Designing an antibody Fv against a Streptomyces DUF6233 protein

A loop glutamate, set between a cysteine and a phenylalanine, is the landmark of this site on the DUF6233 domain-containing protein from Streptomyces. Every structure and binding outcome described here was predicted by computation, and none was measured.

Target: MNELPPDPPRLRAILSHLDQQLATTETIATYLRLQREAVHRALTAADPAPTPQQRPQSPSRPKSAYISEQAIHQGHPLGCTVHVGGCVMATRPVTGLTAEEARGALSKDARFFHPCEFCRPDTALGILE

Starting Fv: VH: QVQLQQSDAELVKPGASVKISCKASGYTFTGYRMHWAKQKPEQGLEWIGYIYPKNGDTKYNEKFKGKATLTADKSSSTAYMQLNSLTSEDSAVYFCKRGMGPHWGQGTTLTVSS VL: DIQMTQSPASLSVSVGETVTITCRASENIYKRLAWYQQKQGKSPQLLVYAANNLQDGVPSRFSGSGSGTQYSLKINSLQSEDFGSYYCQHEDDGLWTFGGGTRLEIK

Numbering runs sequentially along each chain, without an antibody numbering scheme. Binder residues are marked heavy or light.

Step 1. Light Y30F removed the hydroxyl from a CDR-L1 tyrosine that lay against target I72 and R92 and made a backbone hydrogen bond to target T91. Predicted binding was essentially unchanged, and the edit was dropped. Phenylalanine kept the same contacts, so the hydroxyl appeared dispensable.

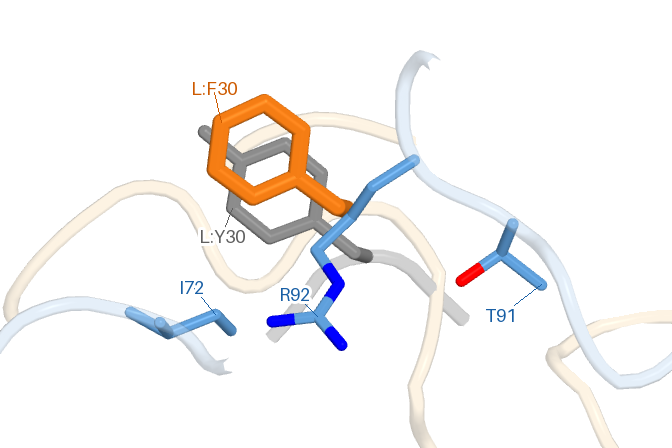
Light Y30F near target I72, T91 and R92, with the old side chain gray, the new one orange and target residues blue. These views use one predicted model apiece and draw its polar contacts as dashes; the discussion ignores those that don't recur across predictions.

Step 2. Heavy Y32K was paired with light Y49I. The first tyrosine, in CDR-H1, rested on target E117 and R120; the second, in the framework, covered target M89 and F118. The pair was predicted to weaken binding greatly and was discarded. The model could not place the binder reliably, so no contacts explained the loss. Removing both rings, or bringing lysine near target R120, may have been responsible.

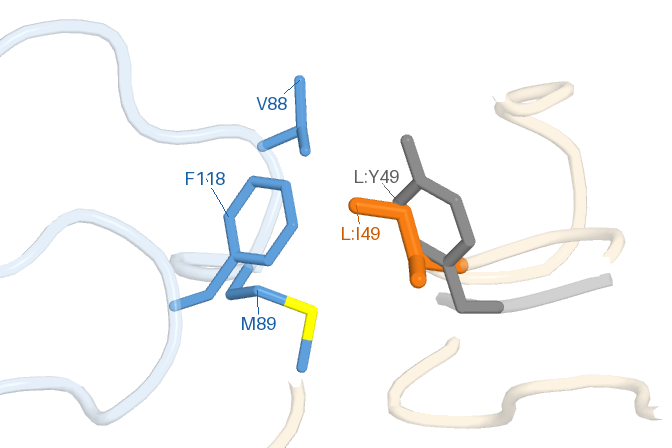
Light Y49I with target V88, M89 and F118.

Step 3. Heavy Y32W enlarged the ring lying on target E117 and R120. The calculation was indifferent, and tyrosine stayed. Tryptophan touched the same residues, and heavy M100 settled against target E117, but extra aromatic surface apparently offered little to this charged patch.

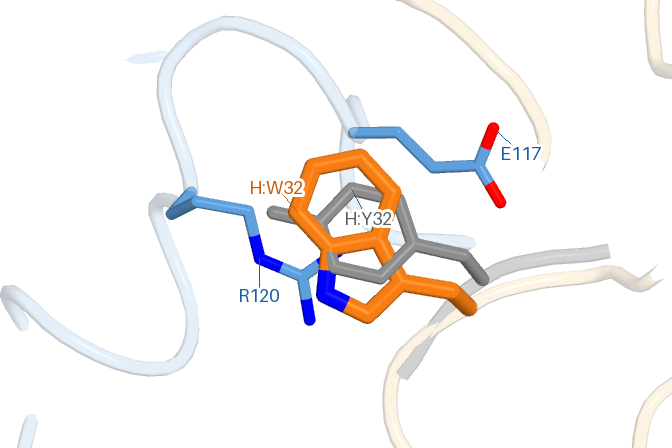
Heavy Y32W with target E117 and R120.

Step 4. Heavy G31S added a side chain where CDR-H1 made a backbone hydrogen bond to target R120. The modelled complex was about as stable as before, so glycine remained. The bond survived, as expected of a main-chain interaction, and new heavy M100 contacts with target M89 and E117 brought no evident benefit.

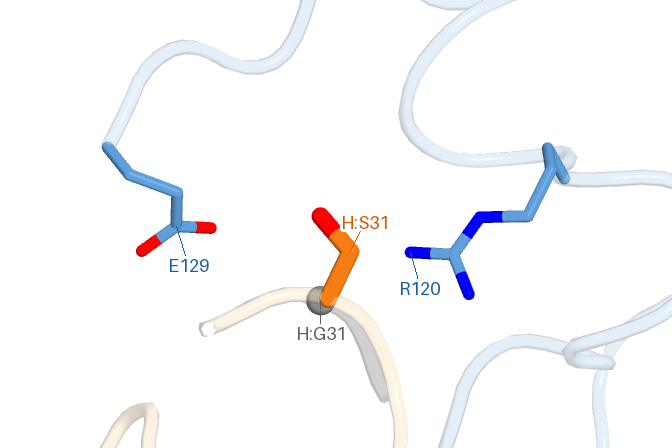
Heavy G31S with target R120 and E129.

Step 5. Light Y49W came with light D92S. The tyrosine covered target M89 and F118, while the CDR-L3 aspartate touched target H73 and formed a salt bridge with target R92. Predicted binding held level, and neither edit was kept. Tryptophan lay on target V88 and M89, serine only grazed target R92, and light K31 left target T91. Light D93 took over the salt bridge, perhaps compensating.

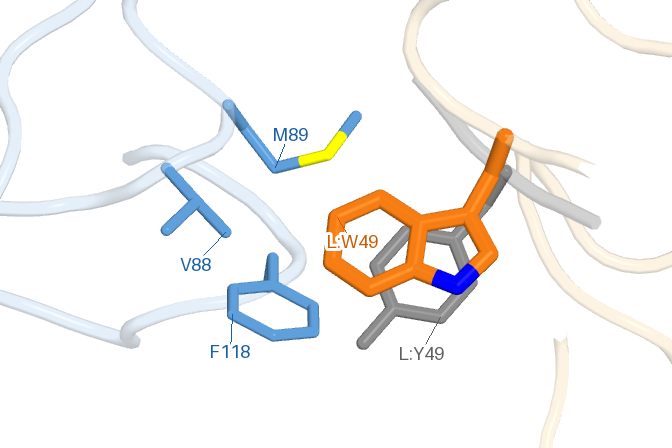
Light Y49W with target V88, M89 and F118.

Step 6. Heavy M100I and light D93H changed both CDR3 loops, where methionine had only brushed target E117 and aspartate had touched target A71. This design was more likely to bind, by the model, and became the running best. Isoleucine packed against target M89 and E117, with a backbone hydrogen bond to the latter. Histidine contacted target E69, A71 and C80 and hydrogen-bonded to target T81 and the E69 backbone. Closer packing at either position could have explained the gain.

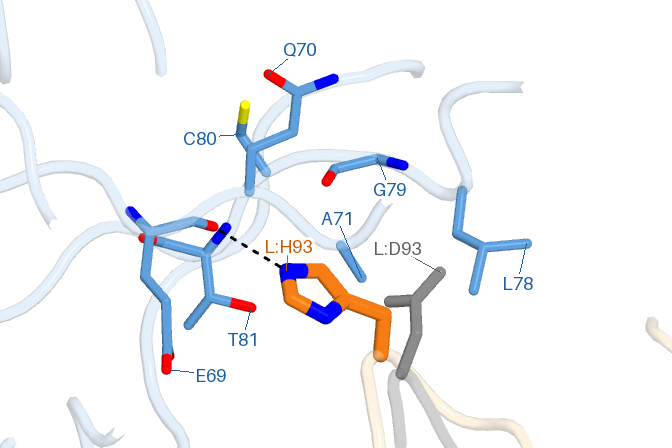
Light D93H with target E69, Q70, A71, L78, G79, C80 and T81.

Step 7. Light R32K replaced a CDR-L1 arginine that salt-bridged target E69, hydrogen-bonded to the target M89 backbone and touched target T91. This single edit was predicted to strengthen binding greatly and was carried forward. Lysine kept both bonds, added a hydrogen bond to target T91 and packed against target R92, while heavy R33 reached target H114. A compact amine probably fitted among these polar partners better than the broad guanidinium group.

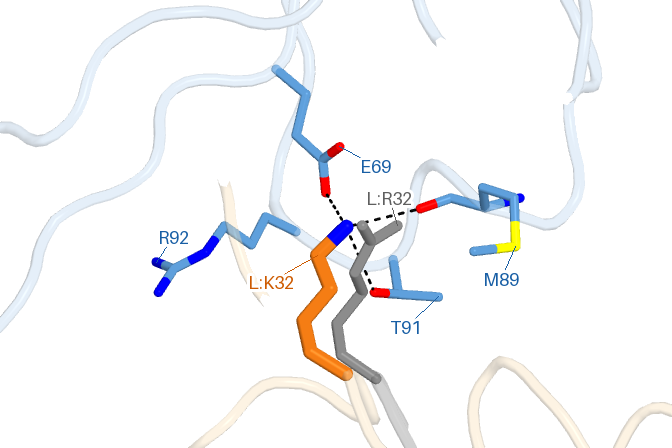
Light R32K with target E69, M89, T91 and R92.

Step 8. Heavy R33P was combined with light D92F. The arginine touched target H114 and made a backbone hydrogen bond to target E117; the aspartate paired with target R92. The calculation disfavored the combination, which was set aside. Phenylalanine spread across target A71, I72, H73, L78 and R92 but gave up the salt bridge. Proline, lacking an amide hydrogen, lost the backbone bond, and light K32 and H93 lost their bonds to target T91 and T81. The added packing seemingly could not repay these polar losses.

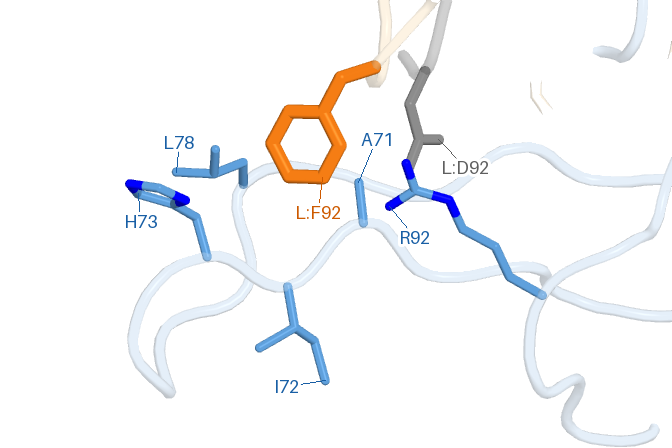
Light D92F with target A71, I72, H73, L78 and R92.

Step 9. Heavy Y32D and heavy G101L replaced the ring on target E117 and R120 and a CDR-H3 glycine with no consistent target contact. Together they were predicted to stabilize the complex, giving a new running best. Aspartate formed a salt bridge with target R120, despite sitting near the like-charged target E117, and leucine packed on target E117 and F118. Heavy I100 also reached target F118, and heavy T28 met target L128, though heavy T30 lost its bond to target E129. Charge pairing and nonpolar packing may both have helped.

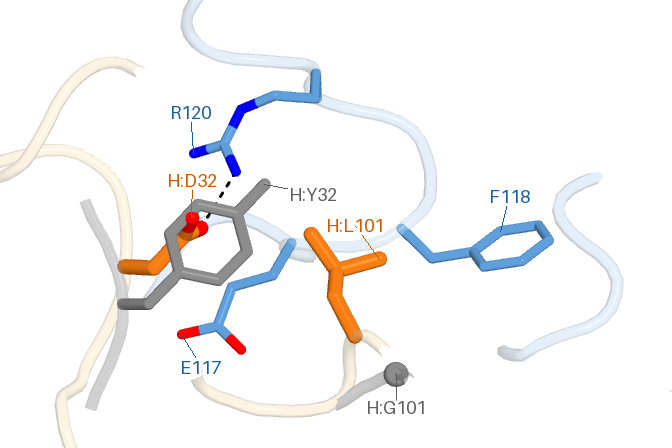
Heavy Y32D and G101L with target E117, F118 and R120.

Step 10. Heavy Y52K accompanied light H93D. The CDR-H2 tyrosine touched target H114, and the histidine now lay along target L78, G79 and C80, hydrogen-bonded to target T81. Binding was predicted to be much the same, so the running best stood. Lysine kept target H114 and bonded to the target A110 backbone, while aspartate touched target A71 and bonded to the target G79 backbone. Either both positions were tolerant or the edits offset each other.

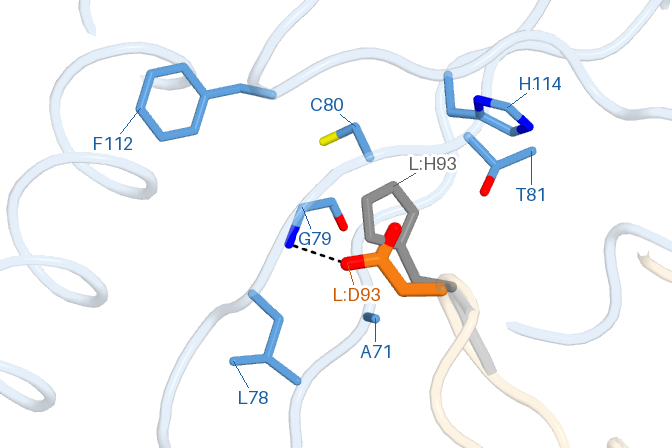
Light H93D with target A71, L78, G79, C80, T81, F112 and H114.

Step 11. Heavy G31S returned alongside light Y30D. The glycine made a backbone bond to target R120; the tyrosine made one to target T91 and lay on target R92 and P93. The variant was less likely to bind, by the model, and was dropped. Both bonds persisted, and aspartate gained a salt bridge to target R92, but the contact with target P93 vanished and heavy L101 left target E117 and F118. Since serine had been neutral in an earlier design, losing the ring was the likelier cause.

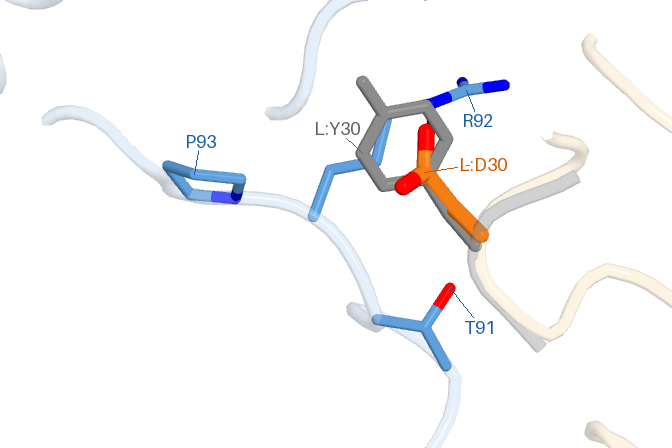
Light Y30D with target T91, R92 and P93.

Step 12. Heavy D32Y restored tyrosine in place of the aspartate that touched target E117 and paired with target R120. The reversal was predicted to weaken binding, and aspartate stayed. Tyrosine touched both residues without a salt bridge, while heavy T28 and R33 lost target L128 and H114. This isolated a benefit of aspartate, most plausibly its charge.

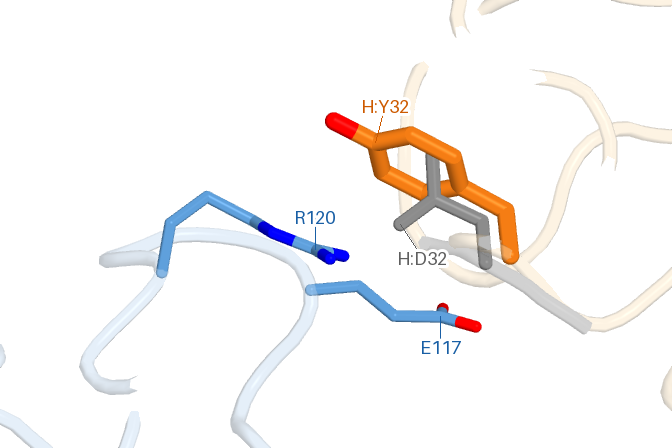
Heavy D32Y with target E117 and R120.

Step 13. Heavy G31D and heavy D32P moved the acid one position back, altering both residues that bonded to target R120. The calculation disfavored the shift, and it was not kept. Heavy D31 salt-bridged target R120 but lost the backbone bond and approached the acidic target D122 and E129; proline touched only target E117. Repulsion or a stiffened loop may have outweighed the relocated bridge.

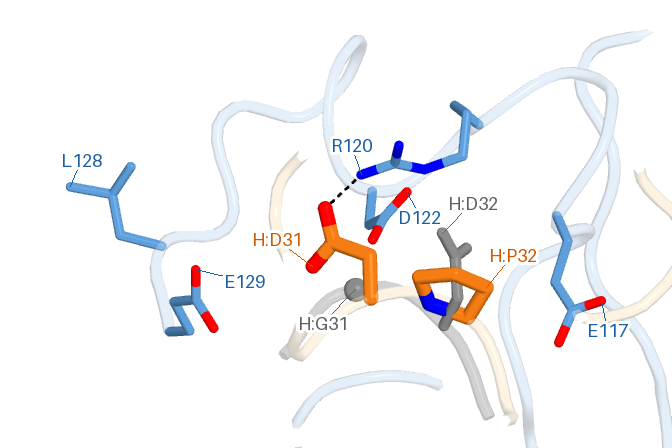
Heavy G31D and D32P with target E117, R120, D122, L128 and E129.

Step 14. Heavy R33T shortened the residue that lay on target H114 and made a backbone bond to target E117. It was predicted to destabilize the complex, so arginine remained. Threonine kept that bond and added another to target E117, but neither it nor heavy Y52 touched target H114, and heavy L101 slipped off target E117. The long side chain probably mattered for its reach.

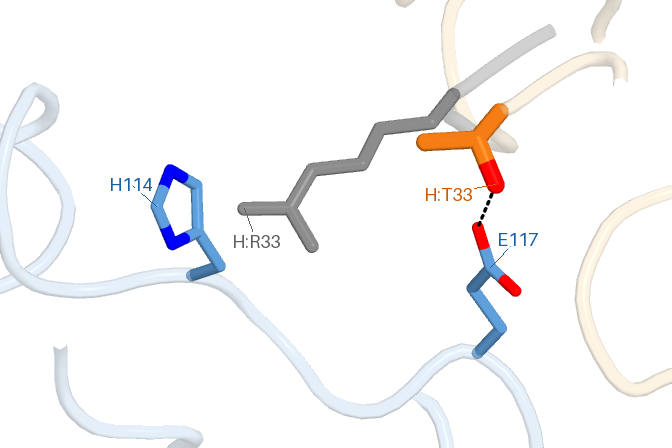
Heavy R33T with target H114 and E117.

Step 15. Heavy T30I was paired with light K32Y. The threonine only skimmed target L128, whereas the lysine engaged target E69, M89, T91 and R92. The pair was strongly disfavored by the calculation and discarded. Isoleucine remained just as peripheral. Tyrosine reached the lysine's partners but reduced the target E69 salt bridge to a hydrogen bond. Lost charge and added bulk there were the likely causes, though that edit was not tested alone.

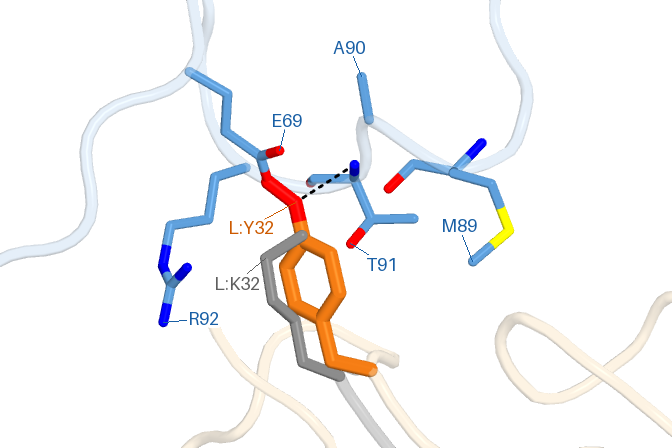
Light K32Y with target E69, M89, A90, T91 and R92.

The overall best came from step 9 and carried heavy Y32D, M100I and G101L with light R32K and D93H. It was far more likely to bind than the start, by the model, and its interface was confidently predicted.

Final Fv: VH: QVQLQQSDAELVKPGASVKISCKASGYTFTGDRMHWAKQKPEQGLEWIGYIYPKNGDTKYNEKFKGKATLTADKSSSTAYMQLNSLTSEDSAVYFCKRGILPHWGQGTTLTVSS VL: DIQMTQSPASLSVSVGETVTITCRASENIYKKLAWYQQKQGKSPQLLVYAANNLQDGVPSRFSGSGSGTQYSLKINSLQSEDFGSYYCQHEDHGLWTFGGGTRLEIK

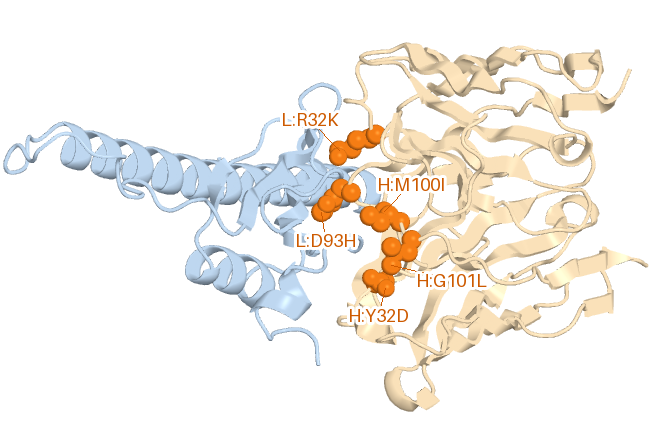
The final complex, with the target pale blue, the binder pale orange and side chains that differ from the start as orange spheres.

The predictions favored two well-placed charges: lysine at light 32, facing target E69, M89 and T91, and aspartate at heavy 32, facing target R120. Around them they favored an aromatic ring at light 30 and a long arginine at heavy 33 reaching target H114. Aliphatic residues at heavy 100 and 101 suited the target M89, E117 and F118 patch, and histidine suited light 93, although none was tested alone. The model disfavored designs with proline at heavy 32 or 33, an acid at heavy 31 or light 30, or tyrosine at light 32, and the one that removed both the heavy 32 and light 49 rings, all as paired edits.